Scientist: The target is the Thoeris protein ThsB TIR-like domain-containing protein from Pseudomonadota.

Target sequence: MAGTFAILIGQDTRSKHKYVRWEMEVAIEKKCRIIGINIDKSRCVVDATCPPIIRNIGAIFVPFSPKIVAYALENYKMQPNDDYHYKDEVYKRLGYT

Starting minibinder: MSSSSYYLVRIRIRDKDGDIFFDQYFVIDEDDPEVSLEDVKDFAEELKELMSDFIFEITISEL

This is the structural model for those sequences.
Amino acid sequence: MAGTFAILIGQDTRSKHKYVRWEMEVAIEKKCRIIGINIDKSRCVVDATCPPIIRNIGAIFVPFSPKIVAYALENYKMQPNDDYHYKDEVYKRLGYT
Amino acid sequence: MSSSSYYLVRIRIRDKDGDIFFDQYFVIDEDDPEVSLEDVKDFAEELKELMSDFIFEITISEL
């Protein structure tokens, strides 16, 4: 299996990605599974904070929540295009409202 | 405190056969109003408990 790359996404994190920029580019080149973790706990991609280089490449966007991230790590399969997120039914099944 | 620091939190997860399942790091600004180093440490520990069949290697370094 190709690796998984995960990144914490927040208002300031976009400007501070210089420490992970290279690894992000390598992960995309190697077709790793990409998981974006929204610090603000949004369940979907957030245009204002998301690094452009992980948009529309089949990544999934999840909140900064251990249970949701564990679910994504165990179940999400990388897609070729688009931005993905789980539907509300998944969250309800995991005990969220 | 005399200065702001950035921390590198690395979480490496191996399956029971020793194969890398997840290997990523997170950069935390000590002064970030949205997320603290403690928040990420708590996240990592809870993730480890939820994925107890996996082997976790968690390291924290100051940049």
């Amino acid at each position: 299996m190709a690796g998984t790359f995960a990144i914490l996404i927040g208002q300031d994190t976009r400007s501070k990605h210089k420490y992970v920029r290279w690894e992000m580019e390598v992960a995309i080149e190697k077709k790793c599974r990409i998981i974006g973790i929204n610090i603000d706990k949004s369940r979907c991609v957030v245009d204002a904070t998301c690094p452009p280089i992980i948009r529309n490449i089949g990544a999934i966007f999840v909140p900064f929540s251990p249970k949701i991230v564990a679910y994504a790590l165990e179940n999400y399969k990388m897609q070729p295009n688009d931005d993905y997120h789980y539907k509300d039914e998944v969250y309800k099944r995991l005990g969220y409202t | 405190m005399s200065s702001s620091s950035y921390y590198l939190v690395r979480i490496r997860i191996r399956d029971k056969d020793g194969d890398i399942f997840f290997d990523q790091y997170f950069v935390i600004d000590e002064d970030d109003p949205e997320v603290s180093l403690e928040d990420v440490k708590d996240f990592a520990e809870e993730l480890k408990e939820l994925m107890s069949d996996f082997i976790f290697e968690i390291t924290i370094s100051e940049l």

All structures and binding effects here come from computational prediction, not laboratory measurement.

Were the binder to carry p.Phe21Glu + p.Gln24Arg, how would it fare?

Colleague: Likely worse than the starting design, which stays, since only improving steps are kept. On the binder's second strand, Arg24 adds a salt bridge to target Glu23, but Glu21 gives up phenylalanine's contact with target Leu73. Either replacement could be responsible.

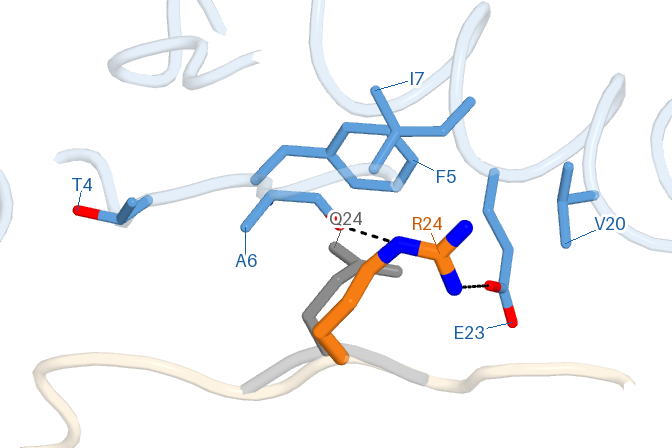
The p.Gln24Arg replacement near target Phe5, Ala6, Val20 and Glu23, with the old side chain gray, the new one orange and target residues blue. Each close-up shows one of several predicted models, with close polar atoms joined by dashes; only those that persist from model to model count as bonds in the text.

Scientist: Is p.Tyr6Val + p.Met51Ala bad news for binding?

Colleague: Yes, the prediction is worse. Tyr6, on the binder's first strand, rests against target Lys16 and Tyr19, while loop residue Met51 covers target Ala70, Leu73 and Glu74. Both replacements lose these contacts, presumably because they are too short to reach.

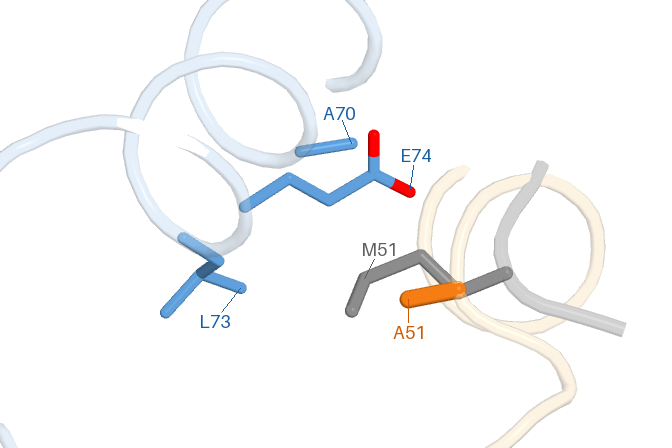
The p.Met51Ala replacement beside target Ala70, Leu73 and Glu74.

Scientist: What does p.Met51Phe do to binding?

Colleague: It greatly weakens predicted binding. Phenylalanine meets the same target residues as methionine, though binder Leu47 loses target Leu73. A rigid ring may fit this helix surface less well than a flexible chain.

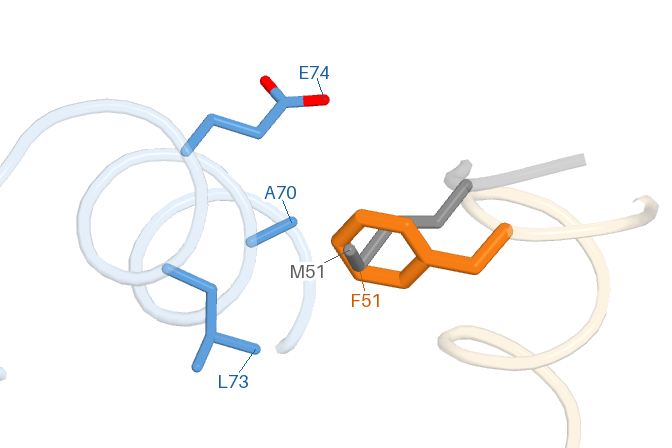
The p.Met51Phe replacement beside target Ala70, Leu73 and Glu74.

Scientist: How would the binder fare with p.Gln24Gly?

Colleague: Likely better, and this becomes the best design so far. Glutamine lies against target Phe5 and Ala6, whereas glycine only brushes Ala6. However, binder Phe21 gains a backbone hydrogen bond to target Thr4, and binder Asp23 gains them to Thr4 and Ala6. Removing the side chain apparently lets the two strands draw together and pair.

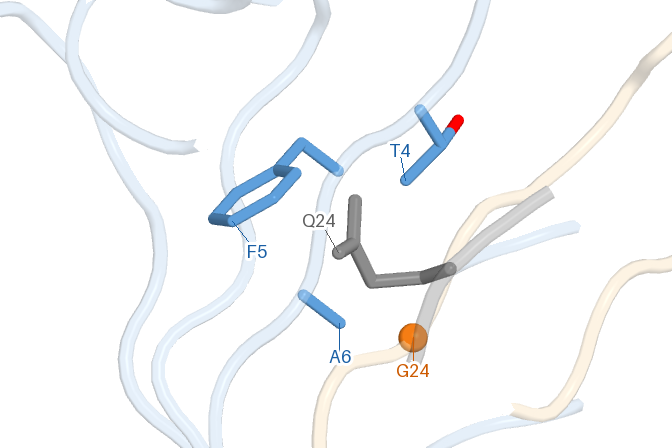
The p.Gln24Gly replacement beside target Thr4, Phe5 and Ala6.

Scientist: Is p.Gly24Met + p.Val27Ile + p.Leu50Phe bad news?

Colleague: Yes, binding is expected to weaken. Met24 reaches target Ala6 and Ile37, but restores bulk where removing it helped. Further along the strand, Ile27 keeps target Lys16 and loses Tyr19. In the binder's helix, Phe50 meets target Pro66, Lys67 and Ala70, as leucine does. Position 24 is a plausible cause, though it is not isolated.

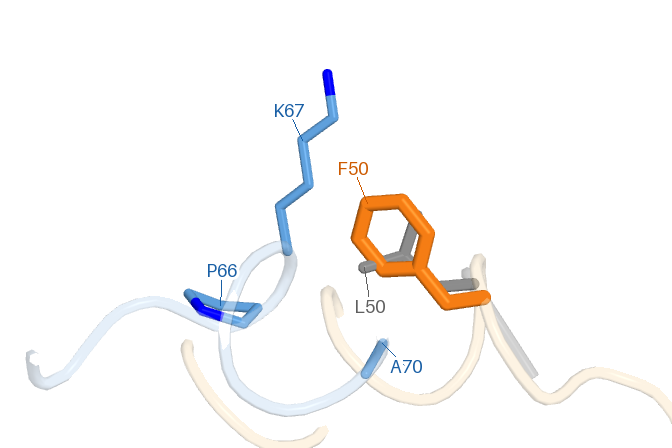
The p.Leu50Phe replacement beside target Pro66, Lys67 and Ala70.

Scientist: What does p.Leu8Phe + p.Tyr25Phe + p.Phe43Tyr do?

Colleague: It sharply weakens predicted binding, and the binder can no longer be placed reliably. Beforehand, binder Leu8 grazes target Val20, and binder Tyr25 pairs with the target strand while contacting Phe5, Val20 and Glu23. Binder Phe43, in the helix, sits against target Phe64, Ser65, Pro66 and Val69. Without a trustworthy structure, the cause stays open.

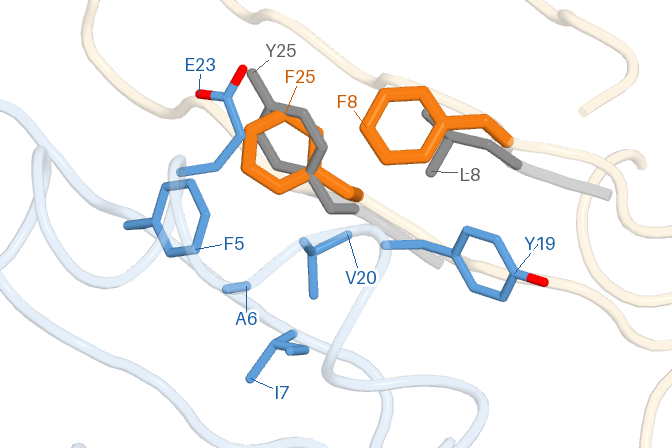
The p.Tyr25Phe and p.Leu8Phe replacements near target Phe5, Ala6, Tyr19, Val20 and Glu23.

Scientist: Were it to carry p.Asp19Gly + p.Phe21Tyr + p.Phe26His, how would it fare?

Colleague: Likely far worse. Binder loop position 19 stays off the target. Tyr21 hydrogen-bonds to the backbone of target Leu73, but the strand pairing with target Thr4 at that position goes. His26 keeps target Leu8 and trades Ile37 and Phe64 for Ile39. A polar ring may suit that greasy patch poorly.

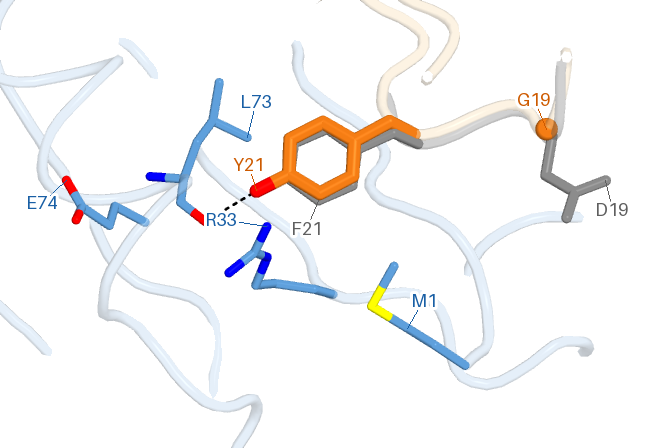
The p.Phe21Tyr and p.Asp19Gly replacements near target Met1, Arg33, Leu73 and Glu74.

Scientist: Is p.Asp19Arg bad news?

Colleague: No, it is predicted to be neither good nor bad, so it is not kept. Neither side chain holds on to the target, which probably explains why reversing this loop's charge matters so little.

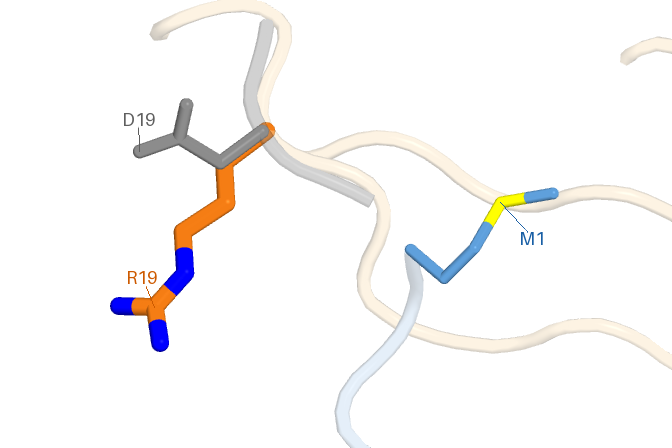
The p.Asp19Arg replacement with target Met1.

Scientist: What does p.Lys16Arg + p.Phe21Val do to binding?

Colleague: Nothing notable; predicted binding holds steady. The binder's position 16 is in a loop clear of the target. Val21 loses target Leu73 but still hydrogen-bonds to Thr4, and binder Phe22 exchanges target Thr4 for Val69. The ring at 21 therefore seems dispensable.

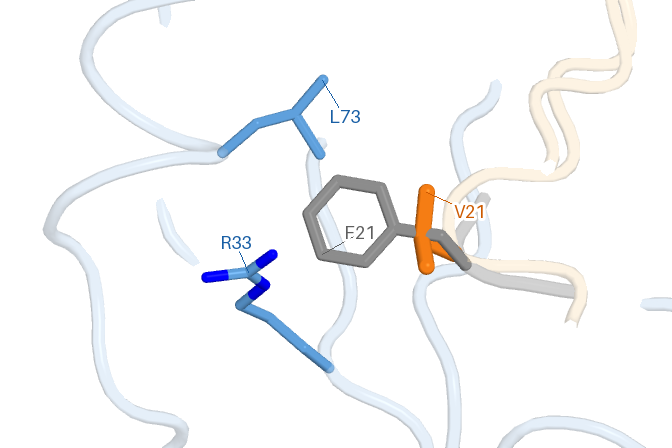
The p.Phe21Val replacement near target Arg33 and Leu73.

Scientist: How would p.Asp23Phe + p.Phe26Val compare with the best design so far?

Colleague: Likely worse. Phe23 preserves the strand pairing and adds contact with target Phe5. Val26 still meets target Leu8 but loses Ile37 and Phe64, perhaps leaving that hydrophobic patch underfilled. Binder Asp32 also loses a salt bridge to target Lys16. Either replacement may contribute.

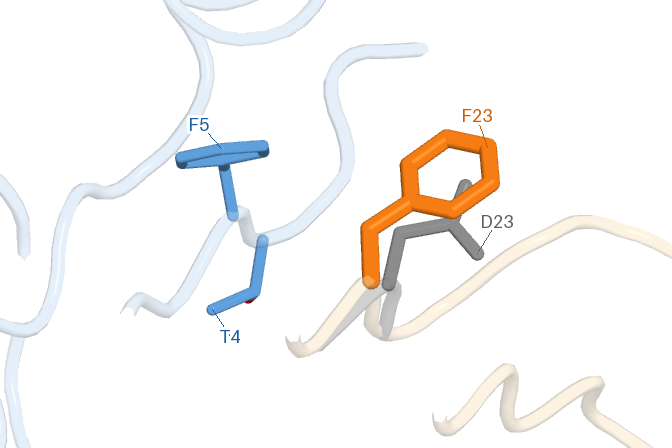
The p.Asp23Phe replacement beside target Thr4 and Phe5.

Scientist: Is p.Phe22Asn + p.Asp23Glu bad news?

Colleague: Yes, the modelled binding is weaker. Both strand positions let go of target Ala6: Asn22 loses phenylalanine's side-chain contact, and Glu23 keeps its backbone pairing only with target Thr4. The smaller, polar asparagine may be a poor partner for nonpolar Ala6 and Leu73.

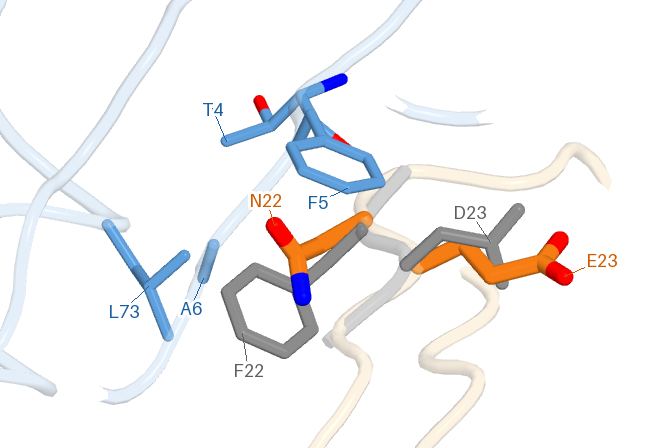
The p.Phe22Asn and p.Asp23Glu replacements near target Thr4, Phe5, Ala6 and Leu73.

Scientist: What does p.Tyr6Glu + p.Ile28Val do?

Colleague: Little changes in the prediction. Tyr6 hydrogen-bonds to target Asp12 and leans on Tyr19, while Glu6 both touches and hydrogen-bonds to Tyr19. Val28 sheds only a faint contact with target Lys16. Given the earlier valine at 6, reach may matter more there than a ring.

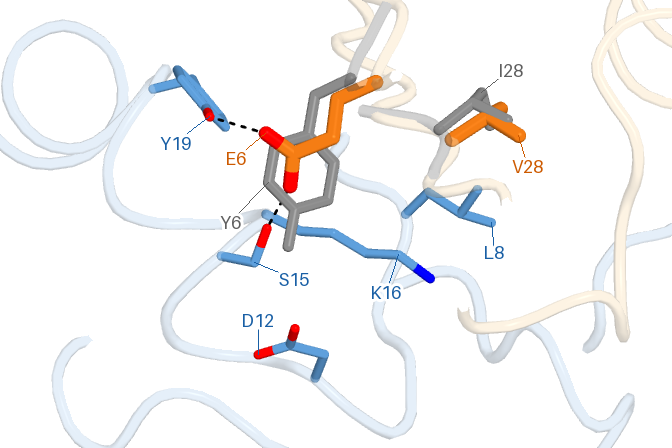
The p.Tyr6Glu and p.Ile28Val replacements near target Asp12, Ser15, Lys16 and Tyr19.

Scientist: Were the binder to carry p.Phe43Tyr + p.Leu50Gln, how would it fare?

Colleague: Likely far worse, with no dependable bound arrangement. Both replacements add polar groups to the helix face that covers target Phe64 through Ala70, and burying those without partners is costly. Tyr43 has now appeared twice with this result, which casts suspicion on its hydroxyl, though it never appears alone.

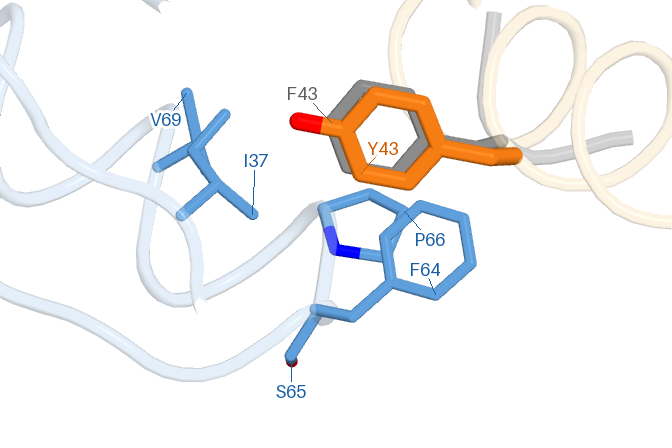
The p.Phe43Tyr replacement near target Ile37, Phe64, Ser65, Pro66 and Val69.

Scientist: Is p.Phe21Val + p.Val27Pro bad news?

Colleague: No, it is predicted to be good news, and both are carried forward. Val21 only skims target Thr4 and Leu73, without phenylalanine's backbone bond. Pro27 keeps target Lys16 and drops Tyr19, and binder Phe22 again picks up target Val69. These contacts do not explain the gain. Since Val21 was part of a neutral step, proline may be helping, perhaps by stiffening the strand.

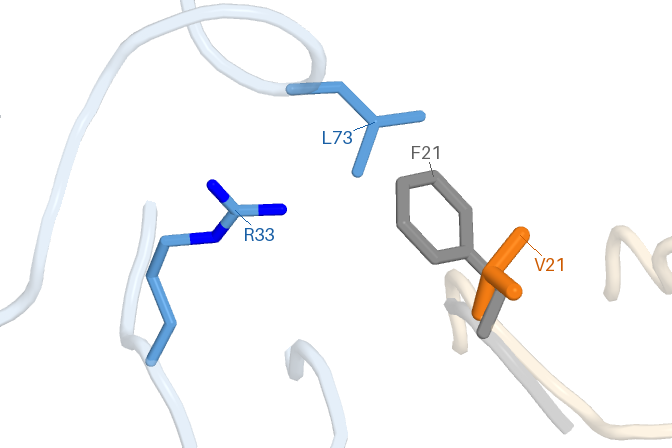
The p.Phe21Val replacement near target Arg33 and Leu73.

Scientist: What does p.Phe26Ile + p.Glu34Gln + p.Phe43Gln do?

Colleague: It weakens predicted binding severely, leaving the binder's position uncertain. It removes the rings at binder positions 26 and 43, which both contact target Phe64. It also neutralizes loop residue Glu34, which lies against target Gln11 and Ile39. Losing that much hydrophobic contact is a plausible explanation.

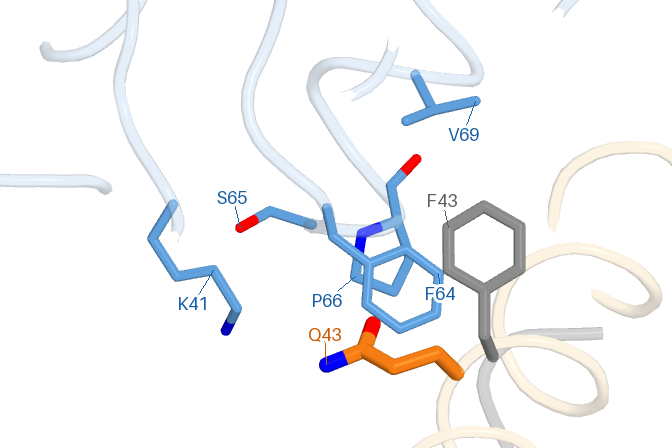
The p.Phe43Gln replacement near target Lys41, Phe64, Ser65, Pro66 and Val69.

Scientist: How would the binder fare with p.Phe43Trp + p.Leu47Ala?

Colleague: Likely on par with the best design so far. Trp43 keeps phenylalanine's partners, target Phe64, Ser65, Pro66 and Val69. One helical turn along, Ala47 loses target Ala70 and scarcely reaches Pro66. The site evidently accepts a larger aromatic, at least beside a smaller neighbour.

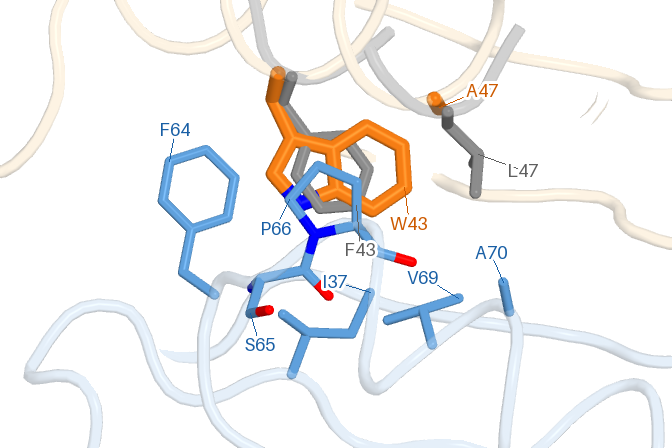
The p.Phe43Trp and p.Leu47Ala replacements near target Phe64, Pro66, Val69 and Ala70.

Scientist: Is p.Asp23Leu bad news?

Colleague: Yes, predicted binding falls. Leucine keeps the backbone bonds to target Thr4 and Ala6, so the contacts offer no explanation. Still, phenylalanine and glutamate here were also in losing steps, which suggests a preference for the short aspartate.

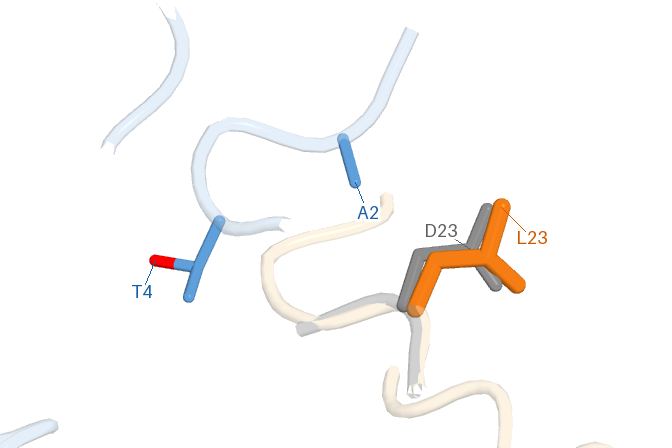
The p.Asp23Leu replacement near target Ala2 and Thr4.

Scientist: What does p.Tyr7Phe + p.Asp19Arg + p.Asp29Lys do?

Colleague: It strengthens predicted binding, and all three are kept. Binder positions 7 and 19 have no lasting contact with the target before or after. On the second strand, Asp29 sits near the like-charged target Asp12, whereas Lys29 lightly touches Asp12 and Lys16. Binder Glu34 also gains a salt bridge to target Lys16. Relief of repulsion is a reasonable guess, as Arg19 alone was neutral, but Phe7 may contribute too.

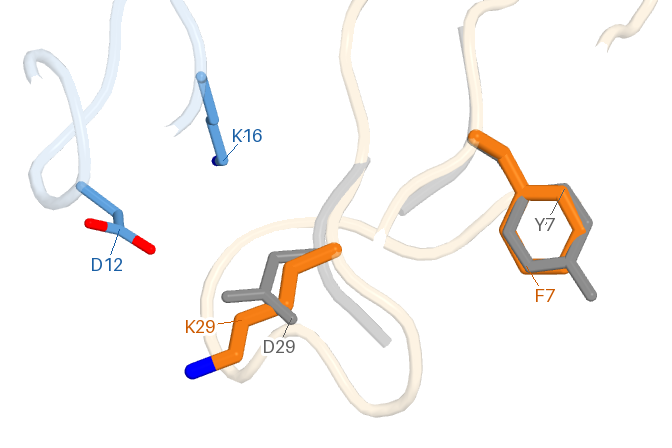
The p.Asp29Lys and p.Tyr7Phe replacements with target Asp12 and Lys16.

Scientist: Were it to carry p.Ile28Val + p.Glu34Lys + p.Glu57Asp, how would it fare?

Colleague: Likely about the same, so nothing is kept. Binder strand positions 28 and 57 remain away from the target. Lys34 retains target Ile39 but loses Gly10, Gln11 and the salt bridge to Lys16. New contacts from binder Val35 and Val40 to target Phe64 may compensate.

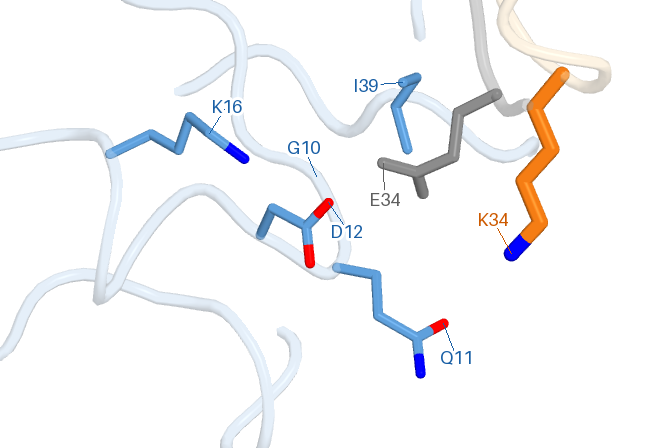
The p.Glu34Lys replacement near target Gly10, Gln11, Asp12, Lys16 and Ile39.

Scientist: Which design is best overall?

Colleague: The one carrying p.Tyr7Phe + p.Asp19Arg + p.Phe21Val + p.Gln24Gly + p.Val27Pro + p.Asp29Lys. It is predicted to bind far better than the start, with a confidently modelled interface.

Final sequence: MSSSSYFLVRIRIRDKDGRIVFDGYFPIKEDDPEVSLEDVKDFAEELKELMSDFIFEITISEL

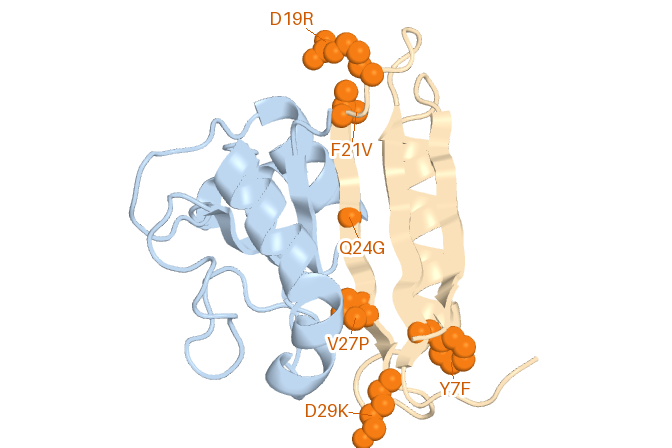
The final complex, with the target pale blue, the binder pale orange and side chains that differ from the start as orange spheres.

Scientist: What does this target want from a binder?

Colleague: The predictions favor a strand that pairs with the target's Thr4 to Leu8 strand through binder Asp23 and Tyr25, with glycine between them. They favor phenylalanine at binder position 22, against target Ala6, Val69 and Leu73, and at 26, against target Leu8, Ile37 and Phe64.

Across target Phe64 to Leu73, they favor a hydrophobic face: phenylalanine at binder position 43, or tryptophan with alanine at 47, plus Leu50 and a flexible Met51. Binder position 6 seems to need enough length to reach target Tyr19. The best design also has Pro27 against target Lys16 and no acid at 29, near target Asp12, though neither change is isolated. Binder Glu34's salt bridge appears dispensable.

The clearest things to avoid, as modelled, are phenylalanine at 51, leucine at 23 and a long side chain at 24. Combined steps also argue against tyrosine or glutamine at 43, and against smaller or more polar residues at 22 and 26.